# Side-chain replacements in a minibinder against an N-acyltransferase

The target is UDP-3-O-(3-hydroxymyristoyl)glucosamine N-acyltransferase. Its site comprises a helix near the C-terminus, the loop leading into that helix, and neighbouring loops.

Target sequence: MEARLPQSAVVRGQVHIGEGAVIEENVVLGHRDDGVLSIGPDSRIRSGTVIYSDVSIGRGFRTGHNVLIREGTEMGDDVLVGTNTVVDGHCRVGNRVAMQTNVYLTAYTVVEDGAFLGPCSVTTNDKYMEYGAKLTGATIKSGARIGANSTILPGITIGEKAIVGSGAVVTKDVPNGAVVVGNPAQIMRGKAAARSLRESLAQASEKPAKSGS

Starting minibinder, with 70 residues and three helices: SDLSPEEKAEQEARVRRLFKQFEEAAKIVESAGDDASEAQKDRLNELVAELMRAAITSPRLERLLVKLAQ

Structure prediction before any mutation:
Amino acid sequence: MEARLPQSAVVRGQVHIGEGAVIEENVVLGHRDDGVLSIGPDSRIRSGTVIYSDVSIGRGFRTGHNVLIREGTEMGDDVLVGTNTVVDGHCRVGNRVAMQTNVYLTAYTVVEDGAFLGPCSVTTNDKYMEYGAKLTGATIKSGARIGANSTILPGITIGEKAIVGSGAVVTKDVPNGAVVVGNPAQIMRGKAAARSLRESLAQASEKPAKSGS
Amino acid sequence: SDLSPEEKAEQEARVRRLFKQFEEAAKIVESAGDDASEAQKDRLNELVAELMRAAITSPRLERLLVKLAQ
């Protein structure tokens, strides 16, 4: 036994945890116990987290508190899953992906290397038309940045290095490198893109107003 | 993470080049008005996306961009 488990941890079924893991209290590993849970070395799993069986996770894994990771999921190396985030099963998550607090990653979602999902962002997959119809998860390609409180509709592809603005509702595929904002999300182009960047930088240069002045 | 001084300098040089290209591309689109081509608009959008990405991923690069924009 290479990992040290607190007495309150619950381990079910076949669980393999790499060397150097730090596992906090009240963690459940291998829930449902009908498959293998494999977690690579140097993980840090914070309290209240539940990870199902039939999950494979690479090295350097880190969670916040109260994370749920359901079955059929593969994750690469150096993944961060923030507090209260749900990975709802049958997902593929690449290397160096960071999911912030309160992310909902629906079943069959693909998140490629280096992508960032801001807090309270949500994917969906909720339309099945006919018997035997396939679930239509979203695909978030390499290096894409998903803004806080945004929604990605079923089957949408977010292109490489694309940026989804905070609060956006993405109803159509986003091209590589594009910046989309709003509900429904629209590509910022031309003068509008330049204005948006200039306004963002001007806002970043402001100091908070002095209280009572 | 742990970027070396040389890696930081390379990042800043890249951002300075991108910002100059952004200013040039923005002038072209602004002066062309409704006549700006789709390629010109696409190029400007690409530069904006690169600069926004730099700003969101690094407070150091954001501060550089704020200075350049002044």

All structures are computed, and each effect on binding is a prediction from the modelled interface, not a measurement. Each trial makes one or two replacements in the incumbent, the best binder so far, and is compared with it.

## Binder helix 2 and the target loops

Trial 1 makes R53S in helix 2, where arginine hydrogen-bonds to the backbone of target Gly143 and Lys161 and rests against Lys161. The variant is predicted to lose affinity. It has no reliable pose, but serine is probably too short to reach those backbone groups.

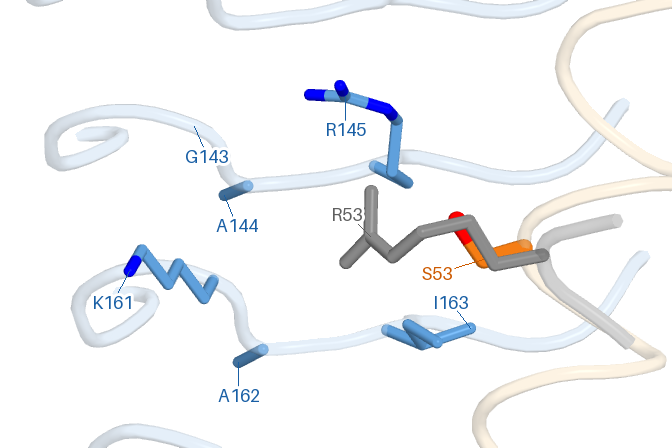
R53S near target Gly143, Arg145, Lys161 and Ile163, with the old side chain gray, the new one orange and target residues blue. Only one of the repeated predictions is pictured each time, with dashes for its possible hydrogen bonds; a bond that most other predictions lack is treated as absent in the text.

Trial 2 makes K41R, at a lysine lying against target Arg189 and Gly190. The replacement is predicted to render the binder less potent. The new contacts are uncertain; since the charge is unchanged, the bulkier end of arginine may be responsible.

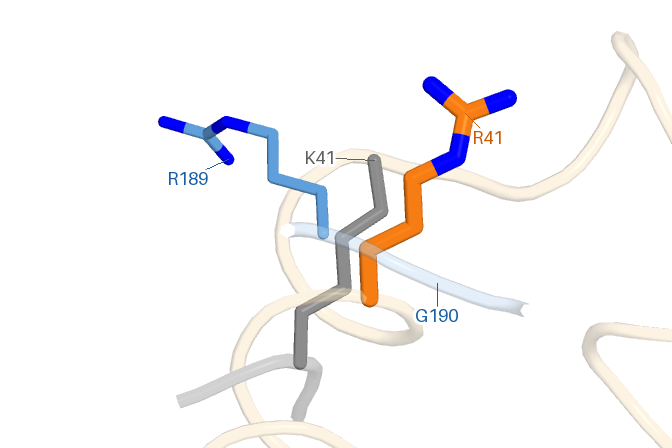
K41R beside target Arg189 and Gly190.

Trial 3 combines K41D with L44H, changing that lysine and a leucine that also touches target Gly190. This binder is expected to underperform the incumbent by a wide margin, and cannot be placed with confidence. Charge reversal, lost nonpolar packing or both could be the cause.

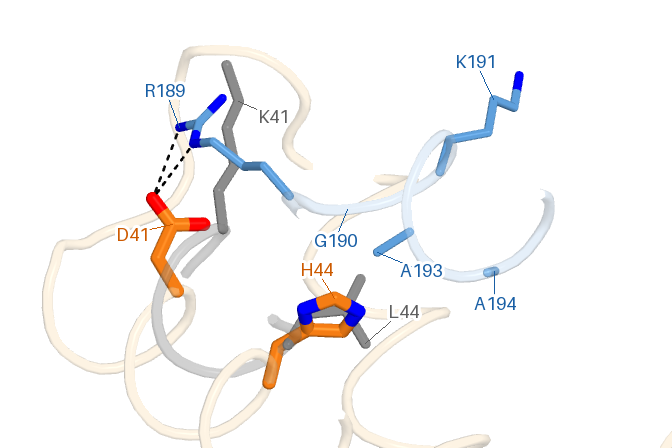
K41D and L44H near target Arg189, Gly190 and Ala194.

## Binder helices 2 and 3 across the site

Trial 4 pairs D42Q with L65F. Binder Asp42 forms a salt bridge with target Arg189, while binder Leu65, in helix 3, meets target Leu201. With both replacements, predicted binding is far worse. No dependable pose emerges, though glutamine cannot form the salt bridge and phenylalanine may crowd the target helix.

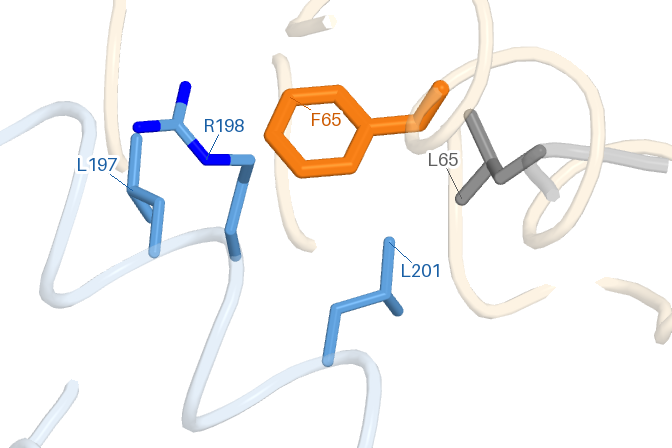
L65F near target Leu197, Arg198 and Leu201.

Trial 5 makes A49H and A69L. The first alanine grazes target Ile163, Gly177 and Val179, and the second grazes target Leu201. The variant is predicted to lose much of its affinity. Its placement is unresolved, but one or both positions may lack room for a larger side chain.

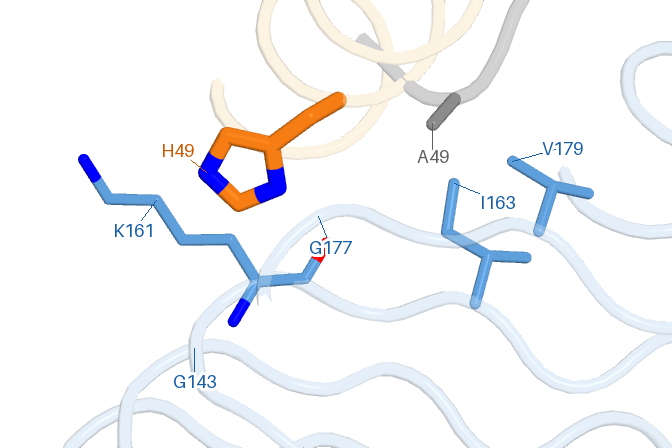
A49H near target Ile163, Gly177 and Val179.

Trial 6 combines D42E with L65F, again altering contacts with target Arg189 and Leu201. The pair renders the binder far less potent in the prediction, with no reliable pose. Keeping the negative charge brings no rescue, which casts suspicion on the shared L65F, although neither replacement is tested alone.

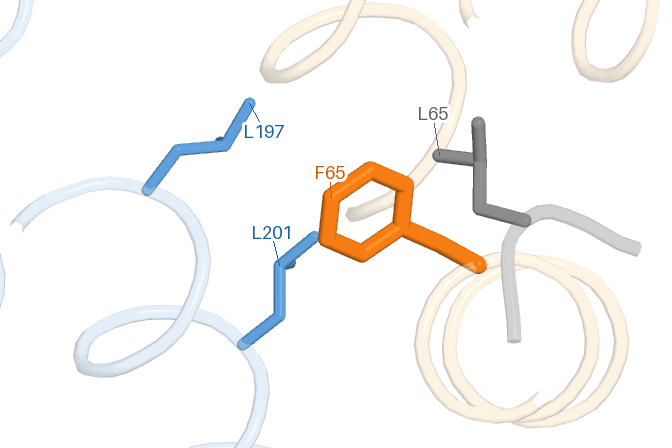
L65F beside target Leu197 and Leu201.

Trial 7 makes N45Y in helix 2, where asparagine lightly contacts target Ile187, Met188, Arg189 and Ala193. This binder is expected to fall far short of the incumbent. Its contacts cannot be assigned, but a rigid aromatic ring may not fit so near the loop. The starting design remains the incumbent.

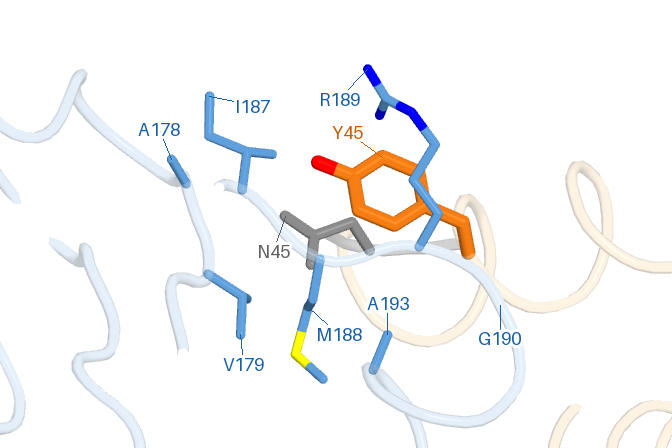
N45Y near target Ile187, Met188, Arg189 and Ala193.

## Target Leu201 and the Arg145 patch

Trial 8 makes F19W in helix 1, where phenylalanine only just reaches target Leu201. With this replacement, the binder is predicted to bind better, and F19W is carried forward. Tryptophan packs against that leucine, suggesting that its larger ring fills spare room. Elsewhere, binder Arg53 gains contact with target Arg145 and Ile163, binder Ile56 moves from target Ile163 to Phe116, and binder Glu38 loses its hydrogen bond to the backbone of target Arg189.

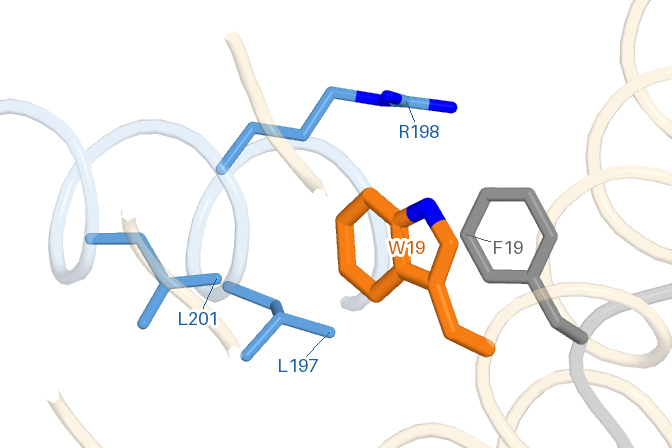
F19W near target Leu197, Arg198 and Leu201.

Trial 9 repeats R53S in the new incumbent, whose arginine lies against target Arg145 and Ile163 and hydrogen-bonds to the backbone of target Lys161. The variant is predicted to lose affinity sharply. Again there is no trustworthy pose. Serine probably gives up these contacts, and it is also a relatively poor helix former.

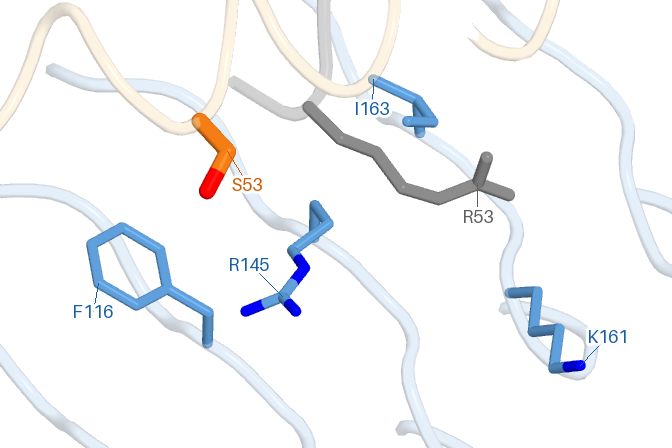
R53S near target Phe116, Arg145, Lys161 and Ile163.

## The target loop around Gly190 and its neighbours

Trial 10 makes N45L. In the incumbent, this asparagine hydrogen-bonds to the backbone of target Met188 and Gly190 and touches target Arg189. The replacement is predicted to render the binder more potent, and it is kept. Leucine packs against target Met188, as binder Val48 now does, so added nonpolar contact may outweigh the lost hydrogen bonds without the bulk of tyrosine. Target Lys191 gains a salt bridge with binder Asp34 and contact with binder Lys41. Meanwhile, binder Glu38 and Asp42 lose their salt bridges to target Arg189, and binder Leu44 leaves target Gly190.

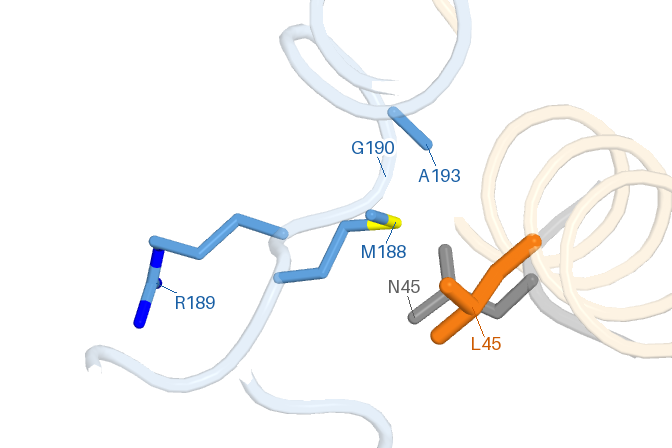
N45L near target Met188, Arg189, Gly190 and Ala193.

Trial 11 makes K41A, shortening the lysine that now rests on target Lys191. This binder is expected to underperform the incumbent greatly. Its pose is uncertain, but the loss with both alanine and arginine suggests that the position needs lysine's long, slender shape.

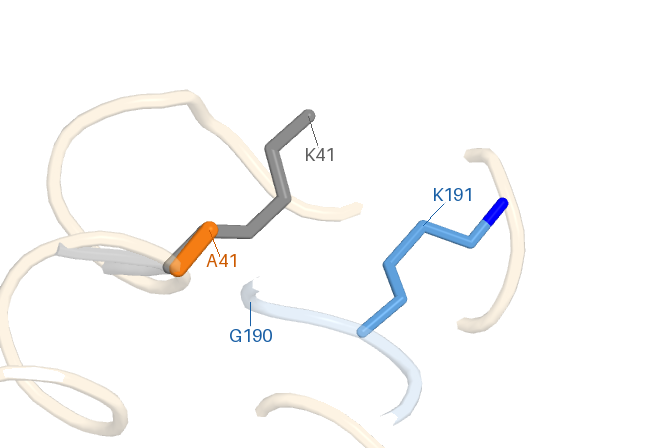
K41A, laid onto the earlier design's pose, beside target Gly190 and Lys191.

Trial 12 combines L45N with R53A. Binder Leu45 contacts target Met188. Binder Arg53 touches target Ile163, hydrogen-bonds to the backbone of target Lys161, and lies against the like charge of target Arg145. With both replacements, predicted binding is far better, and the variant becomes the incumbent.

The restored asparagine regains its hydrogen bonds to the backbone of target Met188 and Gly190, while the alanine only brushes target Arg145 and Ile163. Binder Val29 and Leu44 meet target Gly190, binder Met52 meets target Ser196, and the contacts gained in trial 10 disappear.

This variant differs from the trial 8 design only by R53A, so that replacement accounts for its lead over that design. Relief of repulsion from target Arg145 is plausible but insufficient, since serine also removes the charge. Alanine's nonpolar character and strong helix preference may make the difference.

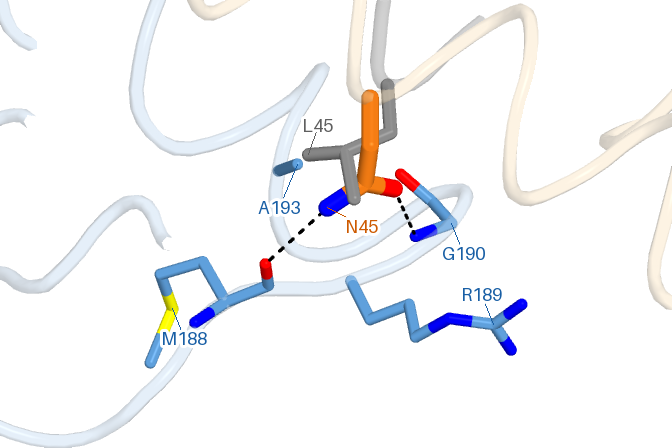
L45N near target Met188, Arg189, Gly190 and Ala193.

Trial 13 makes L44Q, at a leucine packed against target Gly190 and Ala194. The variant is predicted to lose a great deal of affinity. Glutamine hydrogen-bonds to the backbone of target Gly190, but binder Lys41 loses contact with that glycine, binder Asn45 loses its bond to target Met188, and binder Met52 leaves target Ser196. The new polar bond apparently cannot repay the disturbed packing.

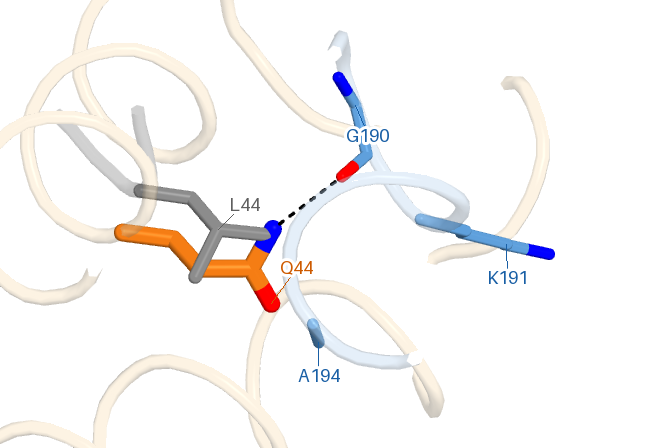
L44Q near target Gly190, Lys191 and Ala194.

## Target Arg189 and the helix face

Trial 14 makes E38D in helix 2, where glutamate forms a salt bridge with target Arg189. The replacement is predicted to render the binder far less potent. No reliable pose is available, but aspartate, one methylene shorter, may hold its charge too far from the arginine.

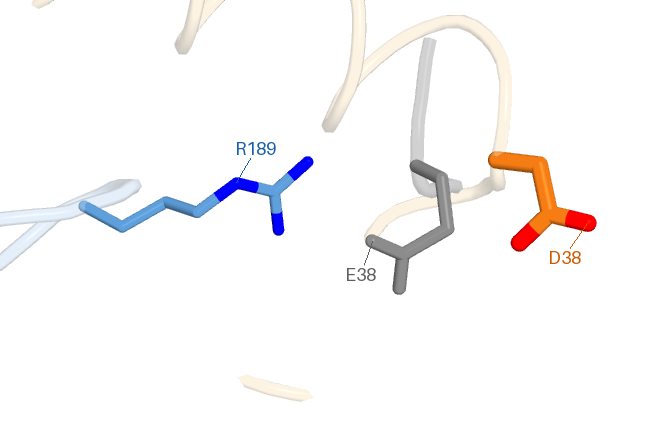
E38D, laid onto the earlier design's pose, beside target Arg189.

Trial 15 makes F22K in helix 1, where phenylalanine sits against target Ala194, Leu197 and Arg198. This binder is expected to trail the incumbent by a wide margin. Its contacts are unresolved, but lysine probably sacrifices aromatic packing while bringing positive charge near target Arg198.

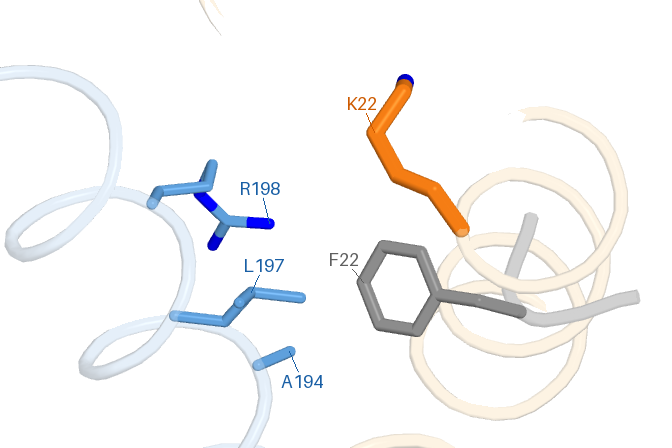
F22K near target Ala194, Leu197 and Arg198.

## The interface as a whole

The best design is the trial 12 variant, which differs from the start by F19W and R53A and is predicted to bind far better, with a confidently modelled interface.

Final sequence: SDLSPEEKAEQEARVRRLWKQFEEAAKIVESAGDDASEAQKDRLNELVAELMAAAITSPRLERLLVKLAQ

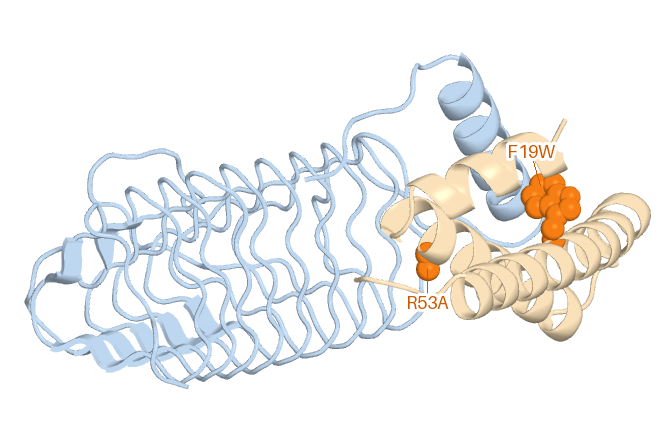
The final complex, with the target pale blue, the binder pale orange and the side chains changed by F19W and R53A as orange spheres.

The predictions favor a nonpolar binder face along target Ala194, Leu197 and Leu201, with tryptophan at binder position 19, phenylalanine at 22 and leucine at 44. Binder Val48, Leu51, Met52, Leu65 and Val66 extend this face, although none is tested alone.

At the target loop from Met188 to Gly190, they favor the reach of glutamate at binder position 38 and lysine at 41, with binder Asp42 also pairing with target Arg189. Binder position 45 accepts hydrogen-bonding asparagine or nonpolar leucine; leucine is preferred alongside binder Arg53 and untested alongside Ala53. Facing target Arg145, alanine is favored at binder position 53 over both arginine and serine.

The predictions disfavor the polar replacements at binder positions 22 and 44, tyrosine at 45, and even charge-preserving swaps at 38 and 41. Larger side chains at 49, 65 and 69 also warrant caution, though that evidence comes only from paired replacements.